# Reshaping a nanobody against an SMI1/KNR4 family protein

The target was an SMI1/KNR4 family protein from Alcaligenaceae.

Target sequence: MTFEEACLRLSAWIALSQGALIDTGHTERQAFCRTRAVHEAELHAFEQAHNLALPKSYRRFLIEVGAVEIFSGEKTAGIDILPPADIADFSASVFSNYGEDLFPQVLLAVSLPKFGYFGGFLMGSTEQNYSLFYPDIPPELWIEESEPLDFESWLVQLVNSRATKV

Starting nanobody, numbered sequentially along the chain: QVQLVETGGGSVQAGDSLTLSCAASERIPDTSRIGWYRQVPGKEREPVAALDVGSDSTNYADSVEGRFTISRDNAKNTMYLRMSSLKPEDTAVYYCAAHIFYSRIEFKFYWGQGTQVTVSS

The predicted pose of the binder on its target:
Amino acid sequence: MTFEEACLRLSAWIALSQGALIDTGHTERQAFCRTRAVHEAELHAFEQAHNLALPKSYRRFLIEVGAVEIFSGEKTAGIDILPPADIADFSASVFSNYGEDLFPQVLLAVSLPKFGYFGGFLMGSTEQNYSLFYPDIPPELWIEESEPLDFESWLVQLVNSRATKV
Amino acid sequence: QVQLVETGGGSVQAGDSLTLSCAASERIPDTSRIGWYRQVPGKEREPVAALDVGSDSTNYADSVEGRFTISRDNAKNTMYLRMSSLKPEDTAVYYCAAHIFYSRIEFKFYWGQGTQVTVSS
Repeated sequence: MTFEEACLRLSAWIALSQGALIDTGHTERQAFCRTRAVHEAELHAFEQAHNLALPKSYRRFLIEVGAVEIFSGEKTAGIDILPPADIADFSASVFSNYGEDLFPQVLLAVSLPKFGYFGGFLMGSTEQNYSLFYPDIPPELWIEESEPLDFESWLVQLVNSRATKV
Repeated sequence: QVQLVETGGGSVQAGDSLTLSCAASERIPDTSRIGWYRQVPGKEREPVAALDVGSDSTNYADSVEGRFTISRDNAKNTMYLRMSSLKPEDTAVYYCAAHIFYSRIEFKFYWGQGTQVTVSS
């Protein structure tokens, strides 16, 4: 499965589900919803406001699929891939718990309440810059101790596994 | 605001058991992770044990695995750390903590005030 095929599958599941539980071939039914369509103008506004370039794969995802809440279960929270407008608020909420603020060197773009993790981008690199971050590790260690991934490969694995692998 | 209060600390001898309690001022949501940390003076706070509220999945530091057990009682809004086969190296201030997602973008990390555990050889 390619990244493009994963995006198309998510778009199809979103259209079918619209927040209702559907059968994806997983043992439990799952829900999918676009929380917001995302347009180039707001991507550019975020980039200008923070003097950065968003990762290309994240831009592609947002334009093709949108901001989403995906793989929600009957009793479990889903995975949120956030629009840029929510990144600053999410980062502020997370980093307010610590004596360190990594925004915007780390962009927290994915919220994973079911797992208790965050997903995001290390803005010092244009390649393999996606990572999971854990609340029990102090943010001053996140950059040094992260194991960066390719966001496209991470998304493909997420879709193929029906979110059994994060 | 969630408040966490640890109790059950004290002085014991090597080989003894001790159970710490952490009472929460309100119910902890299923989208939460609760845990215990410890701190030796002059060192950074380190994780000891964690429990995912939604799945009841647990995780332990290598130094305590097999000796410590984290658990909770939802009816009492209380979590526990049962410590057995205690060693002098386990001497520390123990803190309970909760990681709470109130929404998809609202996250809070709460700490208790700590309780002292002293293990004499």

Every structure and binding effect here was computed rather than measured.

## Round 1

We begin with the binder's threonine 31 to lysine, a variant predicted to bind more strongly than the start. Thr31 had rested on the target's Pro113. Lysine kept that contact, reached Ala77 and formed a salt bridge with Asp80. A positive charge probably suited this acidic spot, although contacts also shifted elsewhere. The swap was kept.

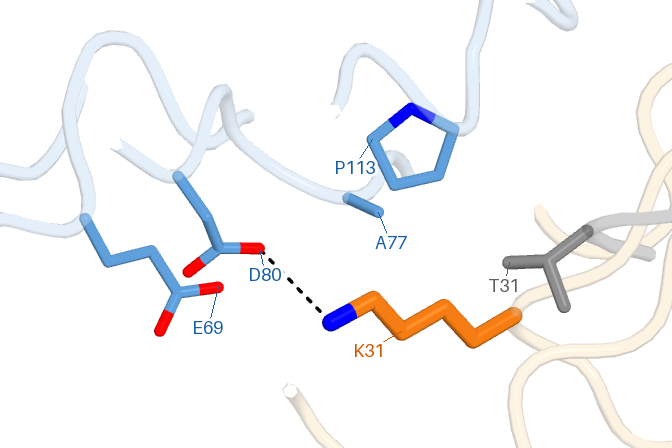
Threonine 31 to lysine, with the old side chain gray, the new one orange and the target's Ala77, Asp80 and Pro113 blue. Each close-up shows one of several predicted models, with close polar atoms joined by dashes; the description keeps to bonds found in a majority of the models.

## Round 2

Next, glycine 54 to proline on the binder: predicted binding was about level with the best design so far. Proline settled against the target's Lys75, which glycine had only grazed, with no apparent benefit. Glycine stayed.

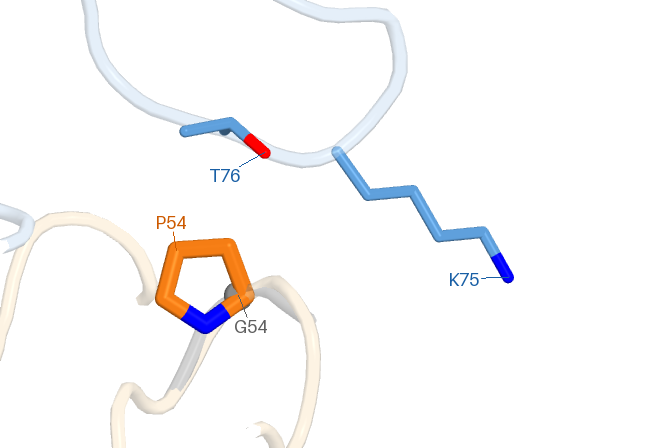
Glycine 54 to proline, near the target's Lys75 and Thr76.

## Round 3

Glutamate 106 to arginine, phenylalanine 107 to methionine and lysine 108 to leucine yielded a far looser predicted binder, and were dropped. Phe107 had lain against the target's Val94, Phe118 and Pro135, whereas methionine met Pro113 instead. Leucine could not replace lysine's hydrogen bond to target Ser96. Either loss might have mattered.

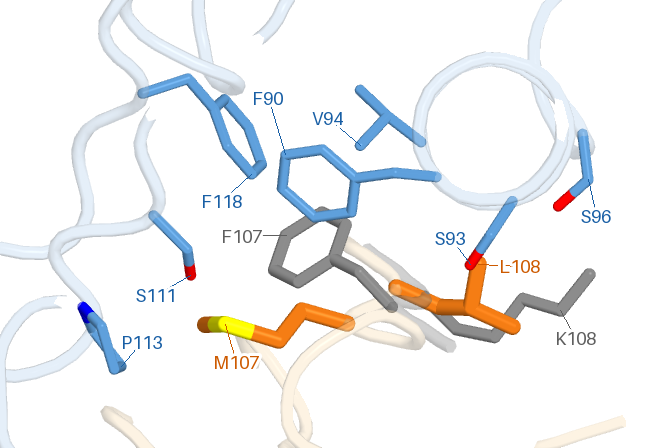
Phenylalanine 107 to methionine and lysine 108 to leucine, with the target's Val94, Ser96, Pro113 and Phe118.

## Round 4

The binder bearing glycine 54 to aspartate, phenylalanine 101 to tyrosine and arginine 104 to phenylalanine was predicted to stick far worse than the best design so far. It could not be placed reliably, so its contacts explained nothing, though phenylalanine could not have preserved Arg104's salt bridge to target Asp80. Nothing was kept.

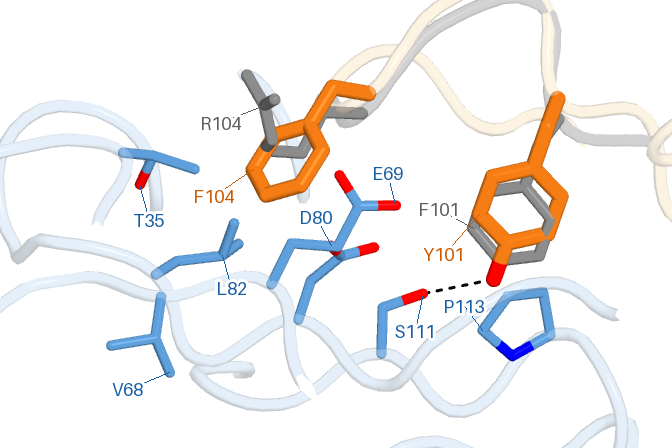
Arginine 104 to phenylalanine and phenylalanine 101 to tyrosine, with the target's Asp80, Leu82, Ser111 and Pro113.

## Round 5

The arginine 104 to glutamate variant seemed, in the model, to bind far less strongly. Where arginine had paired with the target's Asp80, glutamate put a negative charge near Glu69, Asp80 and Asp86. Repulsion was the likely cause, and arginine stayed.

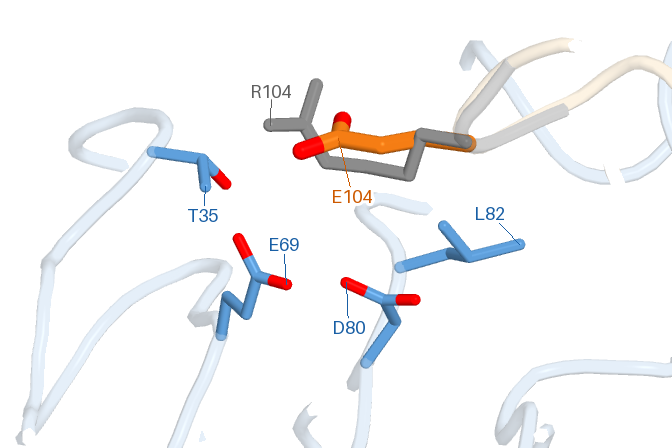
Arginine 104 to glutamate, beside the target's Glu69 and Asp80.

## Round 6

Now glycine 54 to threonine, serine 55 to aspartate and phenylalanine 101 to isoleucine: predicted binding fell sharply, and all were discarded. Phe101's ring had touched the target's Phe90, Ser111, Pro113 and Phe118. Isoleucine may have filled that space poorly, but no dependable arrangement emerged to show it.

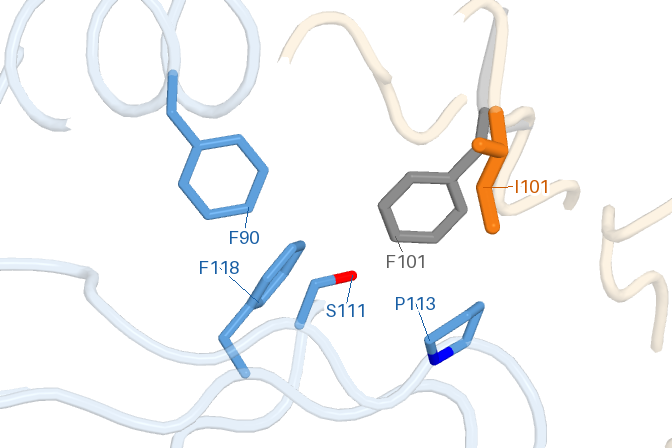
Phenylalanine 101 to isoleucine, among the target's Phe90, Ser111, Pro113 and Phe118.

## Round 7

Aspartate 52 to tryptophan, isoleucine 105 to valine and glutamate 106 to glutamine gave a looser predicted binder, and were set aside. Valine kept isoleucine's contacts with the target's Asp86 and Phe90, while the other two barely engaged. The cost may have been indirect: the binder's Arg33 let go of target Lys114 and Phe115.

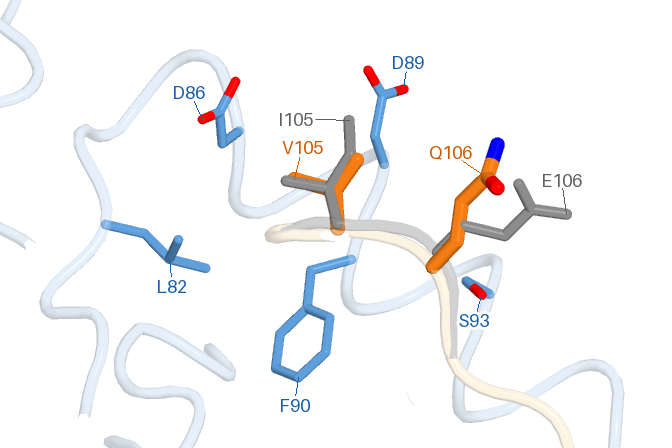
Isoleucine 105 to valine and glutamate 106 to glutamine, near the target's Asp86, Phe90 and Ser93.

## Round 8

The binder bearing phenylalanine 101 to tryptophan, isoleucine 105 to leucine and phenylalanine 109 to leucine was predicted to stick better than the best design so far. Trp101 still lay against the target's Pro113 and Phe118, and added a hydrogen bond to Ser111, something phenylalanine's ring cannot donate. Leu105 traded target Phe90 for Leu82. Leu109 kept the backbone bond to target Asn97 and gained Tyr98. Credit could not be divided, and all three went forward.

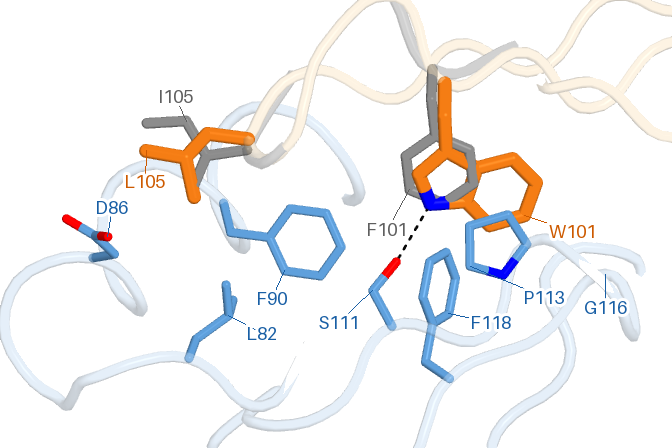
Phenylalanine 101 to tryptophan and isoleucine 105 to leucine, with the target's Leu82, Ser111, Pro113 and Phe118.

## Round 9

The variant with serine 55 to methionine, glutamate 106 to arginine and phenylalanine 107 to valine appeared to bind far less strongly in the model, and was dropped. Its position on the target was uncertain. Valine was perhaps too small for the hydrophobic patch that Phe107 had covered.

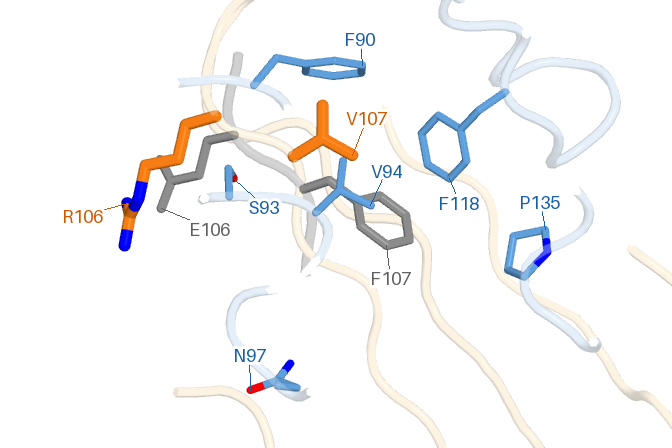
Phenylalanine 107 to valine and glutamate 106 to arginine, with the target's Ser93, Val94, Phe118 and Pro135.

## Round 10

Then arginine 33 to leucine, tryptophan 101 to lysine and lysine 108 to threonine: predicted binding was far down, and none was retained. Lys101 formed salt bridges with the target's Glu69 and Asp80 but abandoned Ser111, Gly116 and Phe118. The other swaps removed hydrogen bonds to target Lys114 and Ser96. The new charge pairs apparently could not make up for these losses.

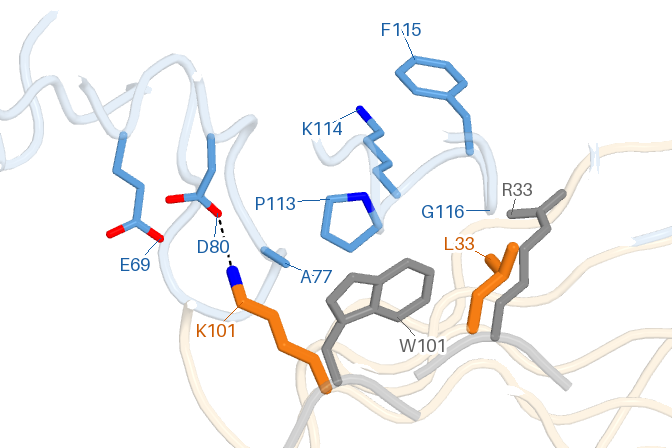
Tryptophan 101 to lysine and arginine 33 to leucine, with the target's Glu69, Asp80, Pro113 and Lys114.

## Round 11

Serine 55 to tyrosine, leucine 105 to asparagine and leucine 109 to arginine produced a much looser predicted binder, and were discarded. Tyr55 reached the target's Phe115, but Asn105 lost Leu82 and Arg109 lost Pro135. Despite new hydrogen bonds, polar side chains probably fitted these greasy sites poorly.

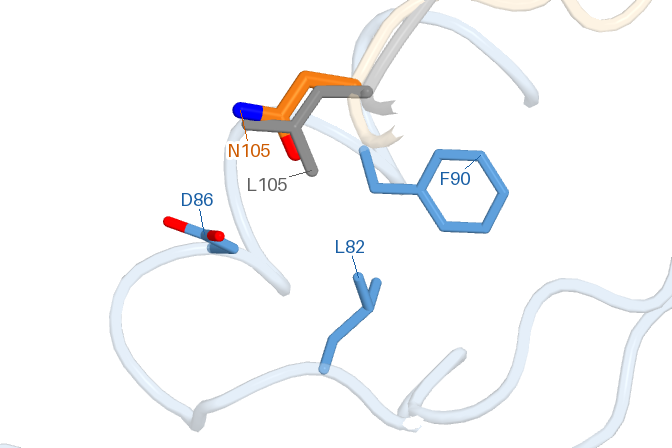
Leucine 105 to asparagine, near the target's Leu82, Asp86 and Phe90.

## Round 12

The binder bearing glutamate 106 to glutamine, phenylalanine 107 to threonine and lysine 108 to asparagine was expected to stick far worse, and went no further. Thr107 kept most of phenylalanine's contacts but lost target Pro135, and Asn108 bonded to target Asn97 instead of Ser96. The binder's Leu109 also slipped off target Tyr98, suggesting a disturbed loop.

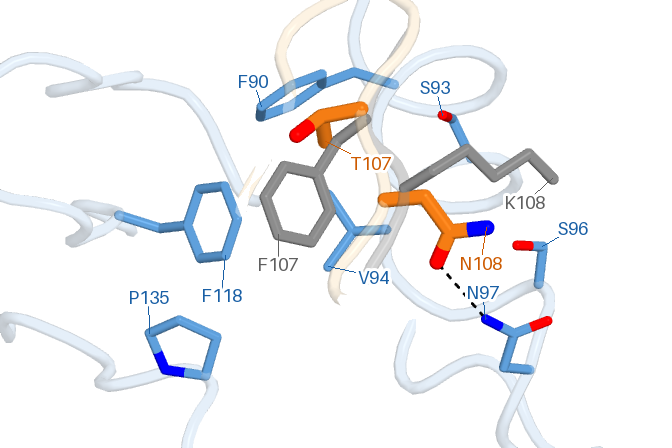
Phenylalanine 107 to threonine and lysine 108 to asparagine, with the target's Ser96, Asn97, Phe118 and Pro135.

## Round 13

The variant with arginine 33 to serine, serine 55 to aspartate and lysine 108 to arginine was predicted to bind more strongly than the best design so far. Ser33 gave up arginine's hold on the target's Lys114 backbone. That lysine now formed salt bridges with the binder's Asp52 and Asp55 and a hydrogen bond with Ser57, plausibly outweighing Asp55's closeness to target Glu28. Arg108 bonded to target Ser93 in place of Ser96. All three were kept, their separate effects unknown.

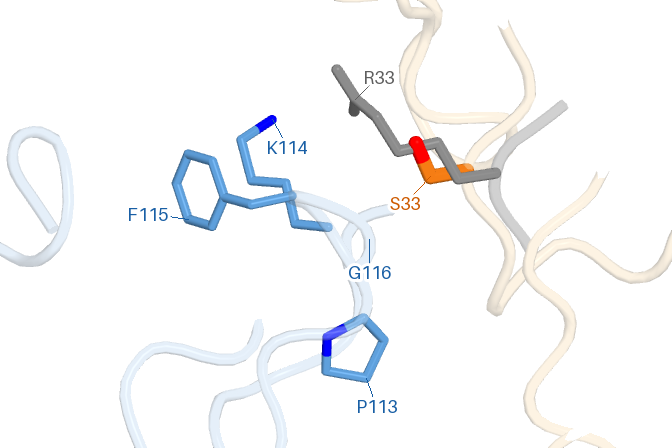
Arginine 33 to serine, beside the target's Pro113, Lys114, Phe115 and Gly116.

## Round 14

Glycine 54 to threonine, by itself: predicted binding dropped steeply, so glycine remained. Threonine leaned on the target's Lys75, but the binder's Lys31 lost Asp80 and Pro113, and Ser57 lost Lys114. Since proline had been tolerated in an earlier design, the trouble may have been loop shape rather than simply added bulk.

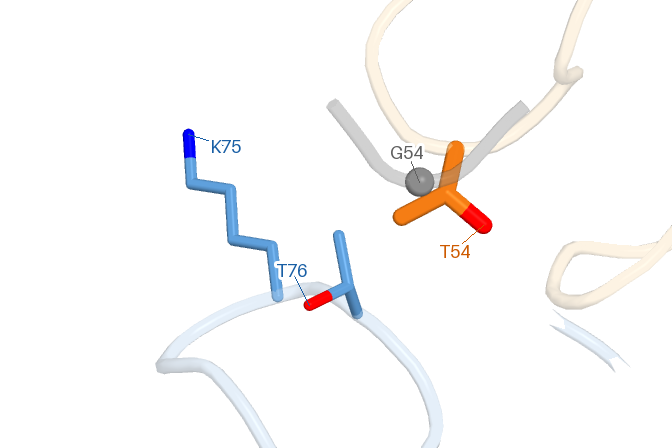
Glycine 54 to threonine, near the target's Lys75 and Thr76.

## Round 15

Glycine 54 to asparagine, leucine 105 to valine and arginine 108 to methionine yielded a far looser predicted binder, and were dropped. Asn54 gained a hydrogen bond to the target's Lys75 backbone. However, the shorter Val105 missed target Leu82, Met108 lost the bond to Ser93, and the binder's Arg104 parted from target Asp86. Any of these might have contributed.

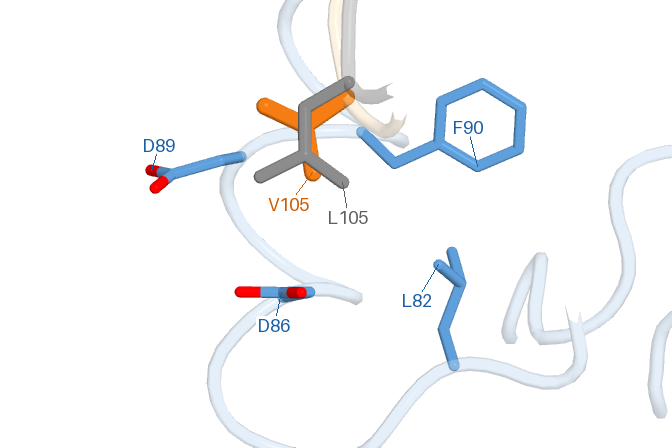
Leucine 105 to valine, with the target's Leu82, Asp86, Asp89 and Phe90.

## Round 16

The binder bearing aspartate 52 to glutamine, aspartate 55 to glutamate and serine 57 to glycine was predicted to stick worse than the best design so far. Both salt bridges and the hydrogen bond to target Lys114 vanished, while Glu55 remained near target Glu28. The binder's Lys31 also lost its bridge to target Asp80. Charge alone seemed insufficient without the right reach, and the swaps were discarded.

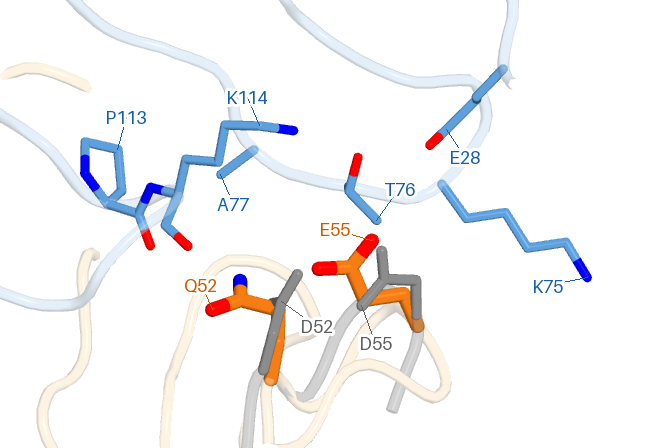
Aspartate 55 to glutamate and aspartate 52 to glutamine, with the target's Glu28, Thr76 and Lys114.

## What this target wanted

The best design combined the swaps from rounds 1, 8 and 13. It had a confidently modelled interface and far better predicted binding than the start.

Final sequence: QVQLVETGGGSVQAGDSLTLSCAASERIPDKSSIGWYRQVPGKEREPVAALDVGDDSTNYADSVEGRFTISRDNAKNTMYLRMSSLKPEDTAVYYCAAHIWYSRLEFRLYWGQGTQVTVSS

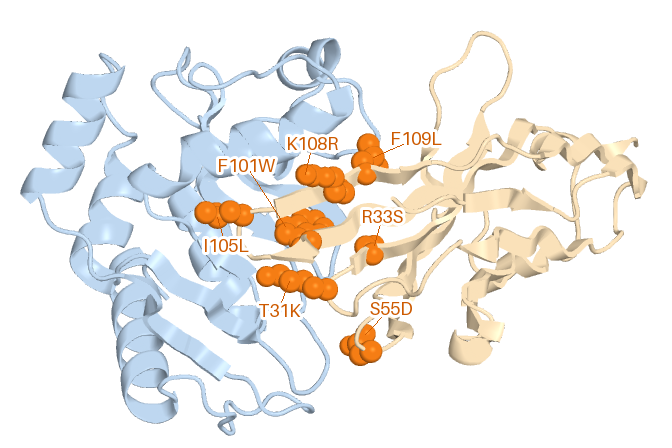
The final complex, with the target pale blue, the binder pale orange and side chains that differ from the start as orange spheres.

So what did the predictions favor? At the centre, they favored large hydrophobic side chains in the binder's CDR3 loop: Trp101 against target Pro113 and Phe118, with a hydrogen bond to Ser111, and Phe107 against Val94, Phe118 and Pro135. Leucines at binder positions 105 and 109 covered target Leu82 and Tyr98, respectively.

Around that core, they favored matched charges, with binder Lys31 and Arg104 facing target Asp80 and Asp86. The binder's Asp52, Asp55 and Ser57 surrounded target Lys114, alongside a small residue at binder position 33, while Arg108 offered target Ser93 a hydrogen bond.

The clearest things to avoid on the binder, judging by single swaps, were glutamate at 104 and threonine at 54. Replacing the rings at 101 or 107 with nonaromatic side chains, or shortening 105, also accompanied weaker predicted binding, though only ever alongside other swaps.